Biochemist: The target is ClpS, the ATP-dependent Clp protease adapter protein from Rhizobiaceae, and the binder is a 75-residue minibinder.

Target sequence: MSDDTTTTPKTVTKPKLDRPKLYKVILLNDDYTPRDFVIMVLKIVFRMSEETGYRMMLTAHKMGSCVLLVCARDIAETKAKEATDLAKDAGFPMMLTTEPEN

Starting design: NIEKILGVDRSSFSPEVQKAIDELVELAKRKGLPEKFYRRLKPLLQFKKPPASDEERDEILEKRLRFAKIFLLLQ

Co-folded model of the target and the binder:
């Protein structure tokens, strides 16, 4: 009874779940970039509301940095560069960086 | 009156910068934005450290004004 032998070899040893490494996108504090410019960048690049961008900026001011997003490495690096380049083009020292979440 | 809100004498800027300012103001008027919103743009037209030249100033201002226009379009 029940010798339904679906012998499929599911061929595969199931690999260990190999989740992609996630990376933090981090806003670094600086005392020179205008607050409204920081909020504008966070809204444009990260699609944040103005309220959220303000809170992220205040966190960076208070703690020295703020994690904005945790995502795949290529997305994290792209967004950090986009935001940092917008600031560089505008002549402001605002900087974003990435690091592994771990 | 716009120059007072923005705190700059725009007559010394390049024609390209003056046009960008006009376009930004026109967009803000069309969207009905209040005076306090213009005050948020004011730091973008100011320099805490003077640029090395009028040419550098105008290049930076064009980029800032283009950025501000994108921001207004998202309002």
């Amino acid at each position: 009874m029940s010798d339904d032998t679906t012998t499929t070899p599911k061929t595969v040893t199931k690999p260990k779940l190999d989740r992609p490494k996630l990376y933090k996108v981090i806003l670094l504090n600086d005392d020179y970039t205008p607050r409204d410019f920081v909020i504008m960048v966070l809204k444009i690049v990260f699609r944040m509301s103005e309220e959220t961008g303000y809170r992220m900026m205040l966190t960076a001011h208070k703690m020295g940095s703020c994690v904005l997003l945790v995502c795949a490495r290529d997305i994290a690096e792209t967004k950090a560069k986009e935001a940092t380049d917008l600031a560089k083009d505008a002549g402001f020292p605002m900087m974003l960086t990435t690091e592994p979440e771990n | 009156n716009i120059e007072k809100i923005l705190g700059v004498d725009r007559s010394s800027f390049s024609p390209e910068v003056q046009k960008a300012i006009d376009e930004l103001v026109e967009l803000a008027k069309r969207k009905g934005l209040p005076e306090k919103f213009y005050r948020r743009l004011k730091p973008l037209l100011q320099f805490k450290k003077p640029p090395a030249s009028d040419e550098e100033r105008d290049e930076i201002l064009e980029k800032r004004l283009r950025f501000a226009k994108i921001f207004l379009l998202l309002q």

How does it sit?

Structural biologist: Every structure and binding verdict here comes from computation, not experiment. The binder's fourth helix lays Phe67, Ile70, Phe71 and Leu74 across a largely hydrophobic target surface around Phe37, Met40 and Ile44, while its Lys63 and Arg64 reach target Asp89, Ala90 and Phe92. Its third helix contributes Pro43, Leu44 and Arg40, which forms salt bridges with target Asp36 and Glu50.

Biochemist: Take the binder mutations Arg40 to Lys, Leu44 to Gly, Phe67 to Met and Phe71 to Ser. Does that candidate at least match the start?

Structural biologist: No, it is predicted to fall far short, with no reliable placement. Glycine and serine probably leave too little side chain to cover target Phe37, Phe92 and Met40.

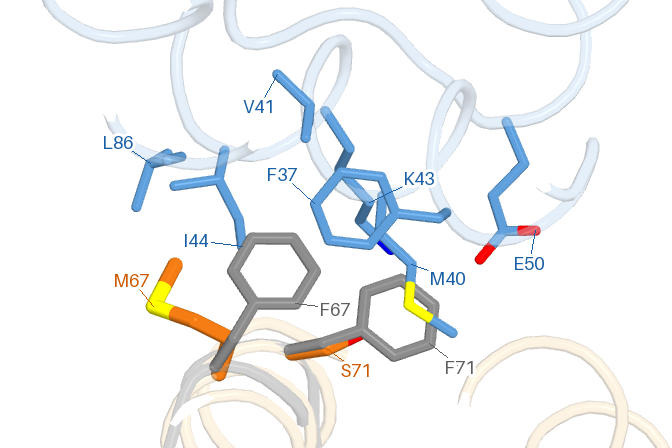
Phe67 to Met and Phe71 to Ser, overlaid on the earlier pose near target Phe37, Met40 and Ile44, with old side chains gray, new ones orange and target residues blue. Here and below, any dashes link polar atoms that lie close in one sampled model; some don't hold up in repeat predictions, and the text doesn't count them.

Biochemist: Is binding diminished by Leu44 to Lys with Phe71 to Ile?

Structural biologist: Yes, predicted binding drops sharply, and the docking is uncertain. Lysine brings charge where leucine met target Phe37 and Phe92, which plausibly hurts, though the lost ring may matter too.

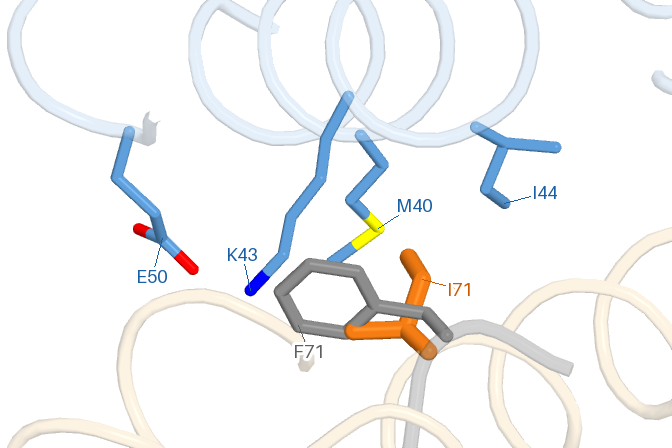
Phe71 to Ile, overlaid on the earlier pose near target Met40 and Lys43.

Biochemist: Will Leu44 to Asp with Phe67 to Leu engage the target more strongly?

Structural biologist: No, much less strongly in the prediction, which finds no dependable pose. Like lysine, aspartate seems poorly suited to those target rings, since burying an unpaired charge is costly. The effect of Leu67 can't be separated out.

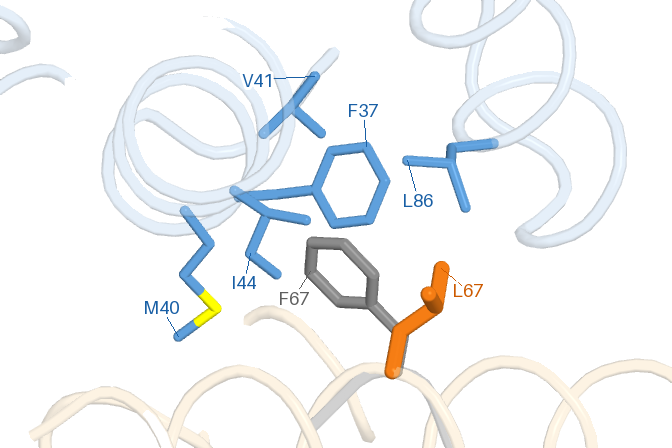
Phe67 to Leu, overlaid on the earlier pose near target Phe37, Met40 and Leu86.

Biochemist: How would you classify Arg64 to Ile with Leu74 to Val?

Structural biologist: Strongly affinity-reducing, as computed, with no trustworthy arrangement. Arg64 lies against target Ala90 and Phe92 and hydrogen-bonds to the Ala90 backbone, which isoleucine's side chain cannot do. Valine may also be too short for target Ile44.

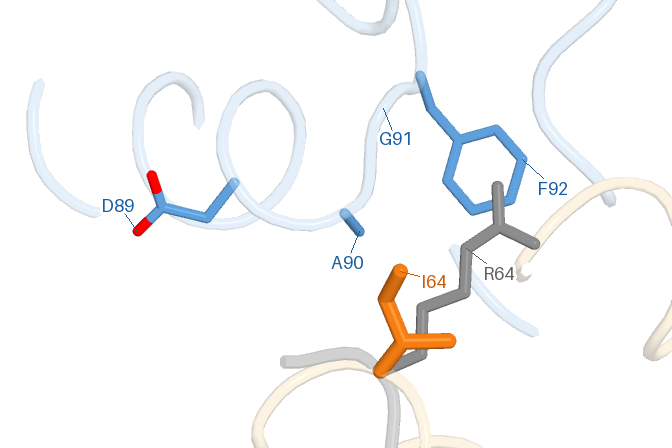
Arg64 to Ile beside target Ala90 and Phe92.

Biochemist: Do Lys48 to Phe, Lys63 to His, Phe71 to Ile and Leu74 to Trp together clear the bar?

Structural biologist: No, the prediction falls far below it and leaves the pose unresolved. Tryptophan could crowd target Ile44, and histidine is a doubtful substitute for lysine beside target Asp89.

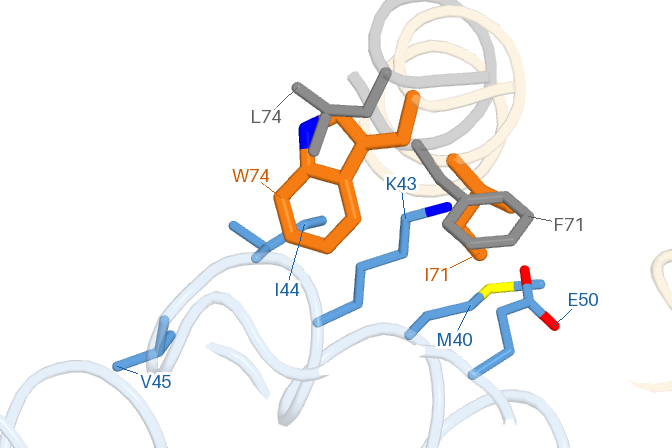
Leu74 to Trp and Phe71 to Ile, overlaid on the earlier pose near target Met40, Lys43 and Ile44.

Biochemist: Does binding suffer with Arg40 to Asn, Lys63 to Gln, Ile70 to Leu and Leu74 to Phe?

Structural biologist: Yes, heavily, according to the model, which cannot place the binder reliably. Positive charges disappear near target Asp36, Glu50 and Asp89, and the side chains against target Ile44 change shape. I can't tell which matters.

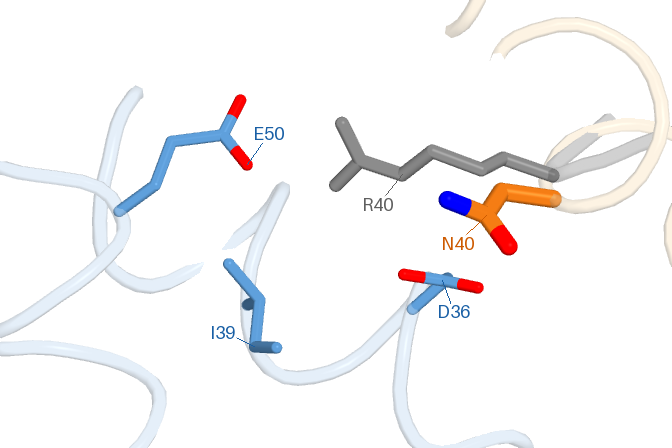
Arg40 to Asn, overlaid on the earlier pose near target Asp36 and Glu50.

Biochemist: Would Lys63 to Ile, Arg64 to Ile, Ile70 to Val and Leu74 to Gln tighten the grip?

Structural biologist: No, the expected grip is far weaker, and no convincing complex emerges. The hydrogen bond to target Ala90 is again impossible, while target Ile44 would face a smaller residue and a polar one.

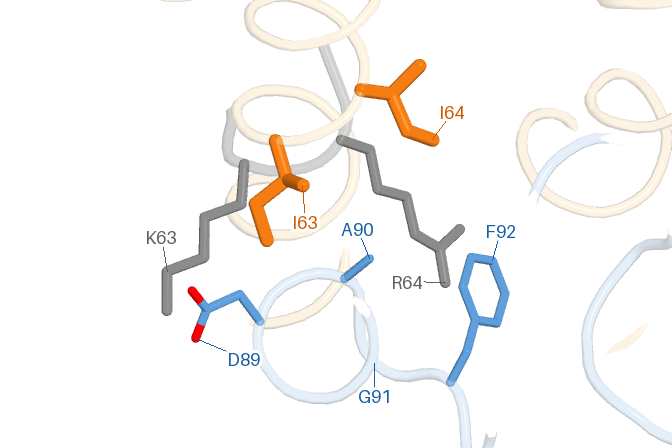
Arg64 to Ile and Lys63 to Ile, overlaid on the earlier pose near target Asp89, Ala90 and Phe92.

Biochemist: Is Arg40 to Leu with Arg64 to Glu enhancing, reducing or neutral?

Structural biologist: Greatly reducing for predicted affinity, with the placement in doubt. Leucine cannot form Arg40's salt bridges, and glutamate cannot donate a hydrogen bond to the target's Ala90 backbone. Nearby target Asp89 might also repel it.

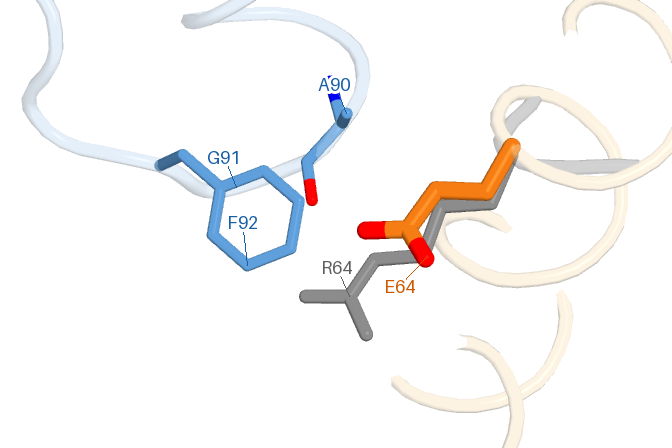
Arg64 to Glu, overlaid on the earlier pose near target Ala90 and Phe92.

Biochemist: Does Phe67 to Val with Phe71 to Tyr measure up to the start?

Structural biologist: Yes, it is predicted to surpass it by a wide margin, and it becomes the best design so far. Tyr71 keeps the ring against target Met40 and Lys43 and adds a hydrogen bond to target Glu50. Binder Leu74 now reaches that Lys43 too. Val67 touches target Phe37, whereas phenylalanine also met Met40, Val41, Ile44 and Leu86. The new hydrogen bond is an attractive explanation, but a smaller residue at 67 might also let the helix settle better.

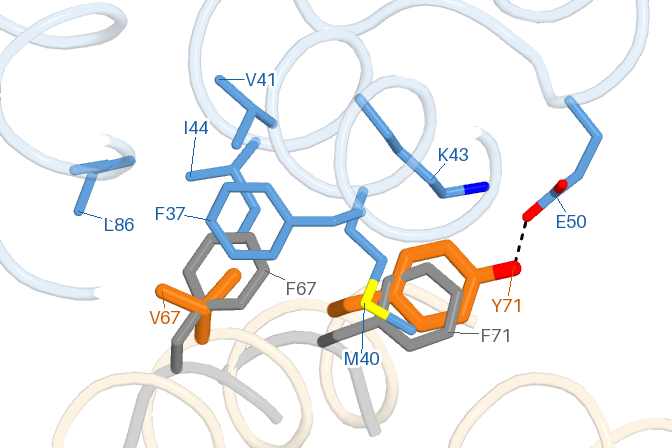
Phe67 to Val and Phe71 to Tyr among target Phe37, Met40, Lys43 and Glu50.

Biochemist: Building on that, do Pro43 to Ser, Ile60 to Tyr, Arg64 to Pro and Tyr71 to Glu diminish binding?

Structural biologist: Yes, severely in the prediction, with no settled pose. Proline probably distorts the fourth helix as well as forfeiting the bond to target Ala90, and Glu71 would confront target Glu50 with a like charge.

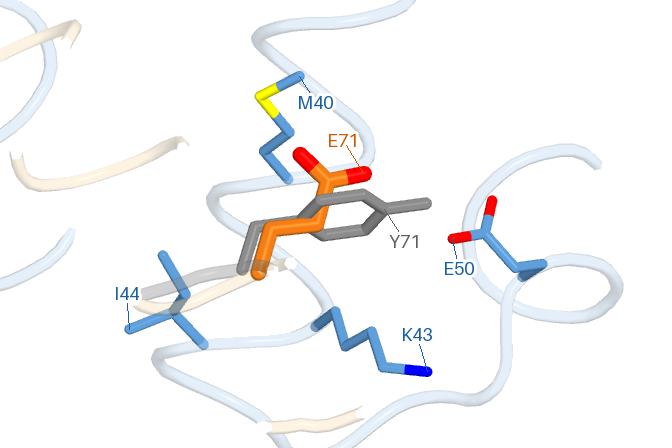
Tyr71 to Glu, overlaid on the earlier pose near target Met40, Lys43 and Glu50.

Biochemist: Will Tyr71 to Asn with Gln75 to Lys bind more strongly?

Structural biologist: No, modelled binding is much weaker. Asn71 still touches target Met40 and Lys43 but loses the hydrogen bond to Glu50, suggesting that polarity without reach is insufficient. Gln75 only grazed target Lys43 and Glu50, and Lys75 makes no lasting contact.

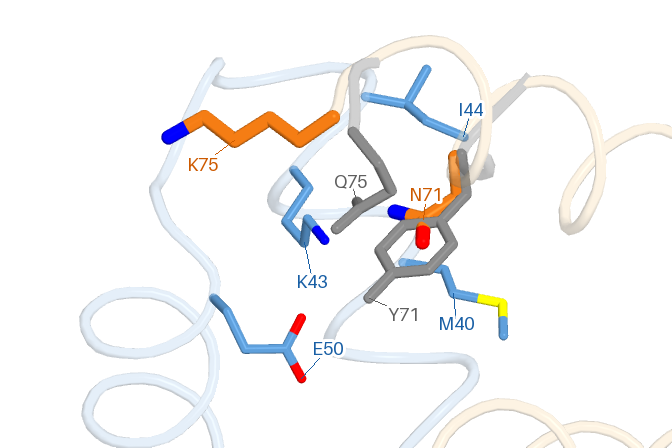
Tyr71 to Asn and Gln75 to Lys near target Met40, Lys43 and Glu50.

Biochemist: Where do you class Pro34 to Ala with Arg40 to Ala?

Structural biologist: Affinity-enhancing, as predicted, so both carry forward into the best design so far. Binder position 34 has no persistent target contact either way. Ala40 still touches target Asp36 but gives up the salt bridges to Asp36 and Glu50, so those are evidently dispensable here. The contacts don't explain the gain, though alanine does favor helices.

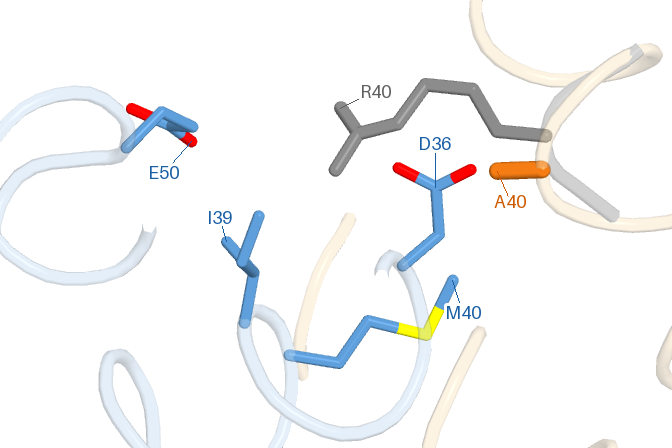
Arg40 to Ala near target Asp36 and Glu50.

Biochemist: Does a candidate with Lys63 to Leu, Ile70 to Ala, Tyr71 to Glu and Leu74 to Glu reach that new bar?

Structural biologist: No, it is computed to fall far short, without a credible docking. Target Ile44 would lose hydrophobic cover from binder positions 70 and 74, and the added acids may repel target Glu50.

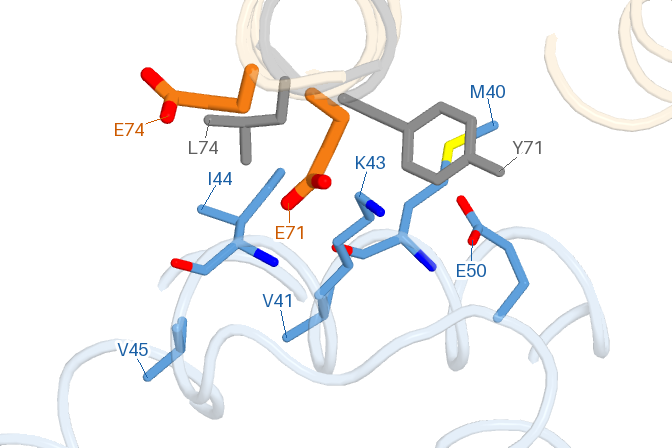
Tyr71 to Glu and Leu74 to Glu, overlaid on the earlier pose near target Lys43, Ile44 and Glu50.

Biochemist: Is binding weakened by Glu3 to Asp, Leu33 to Ile, Pro43 to Ser and Val67 to Ile?

Structural biologist: No, predicted binding improves, making this the best design so far. Ile67 keeps target Phe37 and trades Met40 for Leu86, while Ser43 touches target Pro34 as proline did. Binder Arg39 gains a salt bridge with target Asp36 and binder Gln75 meets target Lys43, although binder Ile60 leaves target Ala90. Binder positions 3 and 33 stay out of steady contact. Isoleucine's extra carbon may fill the hydrophobic patch better, but no mutation can take sole credit.

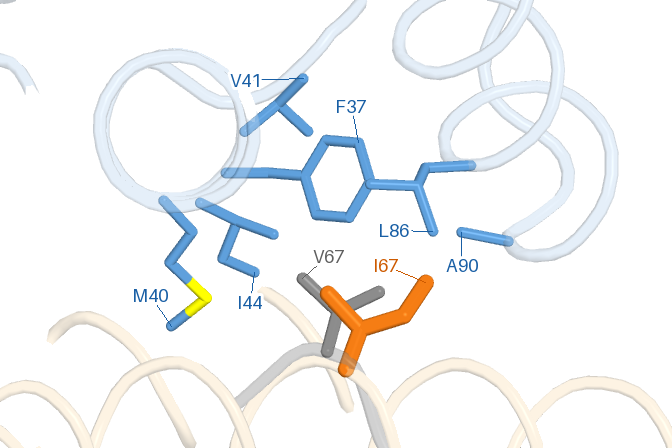
Val67 to Ile among target Phe37, Met40 and Leu86.

Biochemist: Will Ile70 to Arg with Tyr71 to Lys strengthen the interaction?

Structural biologist: No, it is expected to be far weaker, and the pose becomes uncertain. Both original residues lie against target Ile44, where charges probably fit badly, and target Lys43 could repel them.

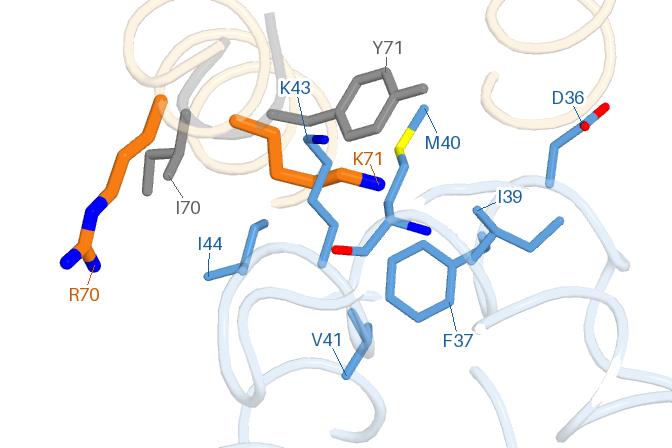
Tyr71 to Lys and Ile70 to Arg, overlaid on the earlier pose near target Met40, Lys43 and Ile44.

Biochemist: How do you classify Lys36 to Thr, Ala40 to Lys, Ile67 to Leu and Tyr71 to His?

Structural biologist: Strongly affinity-reducing in the model, despite new contacts. Lys40 forms salt bridges with target Asp36 and Glu50, Leu67 adds target Met40 and Ile44, and binder Lys48 hydrogen-bonds to the target's Asp31 backbone. However, Thr36 loses lysine's salt bridge to target Glu50, and His71 loses both the hydrogen bond to it and the contact with target Ile44. Binder Leu44 and Ala68 also leave target Met40, and binder Ser43 leaves target Pro34. Those losses apparently outweigh the gains.

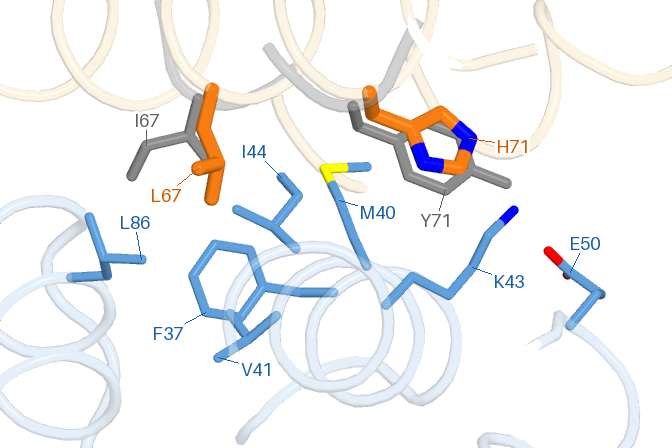
Ile67 to Leu and Tyr71 to His among target Phe37, Met40, Ile44 and Glu50.

Biochemist: Do Ala40 to Ser, Ser43 to Thr, Arg64 to Ser and Tyr71 to Leu at least equal the best design so far?

Structural biologist: No, they are predicted to be far worse, with no dependable fit. Leucine cannot hydrogen-bond to target Glu50, and serine is probably too short to reach the target's Ala90 backbone.

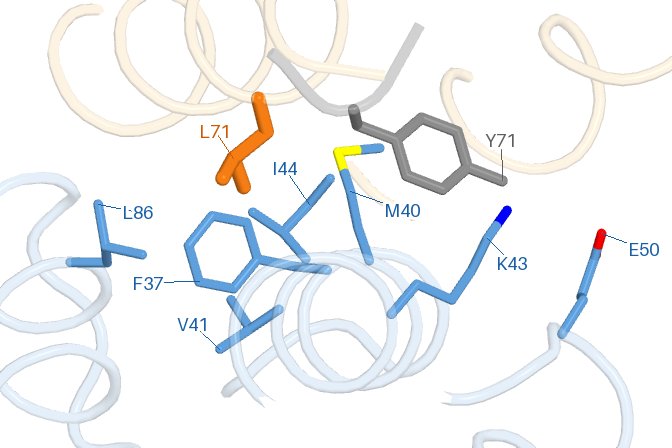
Tyr71 to Leu near target Met40, Lys43 and Glu50.

Biochemist: Is binding diminished by the binder mutations Lys36 to Ser, Phe37 to Leu, Lys48 to Ile and Ile67 to Leu?

Structural biologist: Yes, computed binding is greatly diminished. Ile48 keeps target Tyr32 and adds Phe92, Leu67 adds target Ile44, and binder Ile60 and Gln75 gain a contact with target Ala90 and a hydrogen bond to target Lys43, respectively. But the salt bridges from binder positions 36 and 39 to target Glu50 and Asp36 vanish, as does binder position 37's light touch on target Met40. Extra hydrophobic contact seemingly fails to compensate, though Leu67 could itself be a poorer fit.

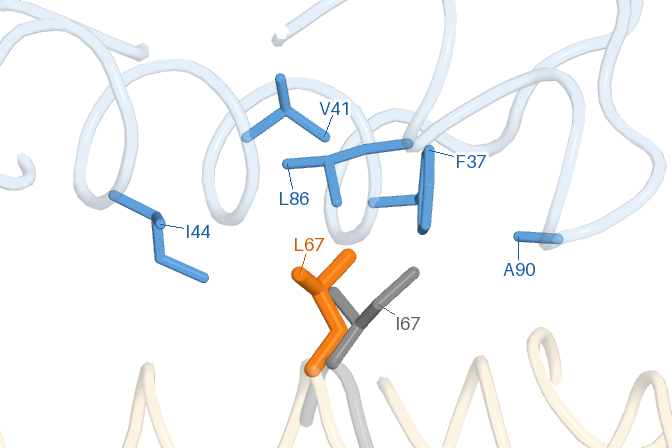
Ile67 to Leu among target Phe37, Ile44 and Leu86.

Biochemist: Which design is best overall?

Structural biologist: The one carrying Glu3 to Asp, Leu33 to Ile, Pro34 to Ala, Arg40 to Ala, Pro43 to Ser, Phe67 to Ile and Phe71 to Tyr. Its interface is confidently modelled, and its predicted binding far exceeds that of the start.

Final design: NIDKILGVDRSSFSPEVQKAIDELVELAKRKGIAEKFYRALKSLLQFKKPPASDEERDEILEKRLRIAKIYLLLQ

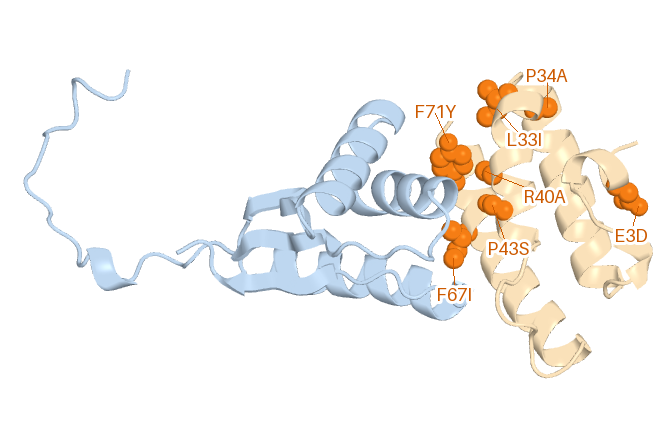
The whole final complex, with the target pale blue, the binder pale orange and side chains that differ from the start as orange spheres.

Biochemist: So what does this target want from a binder?

Structural biologist: The predictions favor a hydrophobic core with polar anchors around it. Binder Leu44, Ile67, Ala68, Ile70 and Leu74 cover target Phe37, Met40, Ile44 and Leu86, with a beta-branched residue at 67 in every improved design. Position 71 is best served by tyrosine, whose ring lies on target Met40, Lys43 and Ile44 while its hydroxyl reaches Glu50; every candidate that replaced it fared far worse. Position 64 favors arginine for the target's Ala90 backbone and Phe92, with binder Lys63 beside target Asp89. Binder Lys36 and Arg39 pair with target Glu50 and Asp36, while binder positions 40 and 43 can be small.

The predictions argue against charges or glycine in the core, proline within the fourth helix, and giving up those anchors merely to add contacts. Because the mutations always came in groups, each single-position preference remains an inference.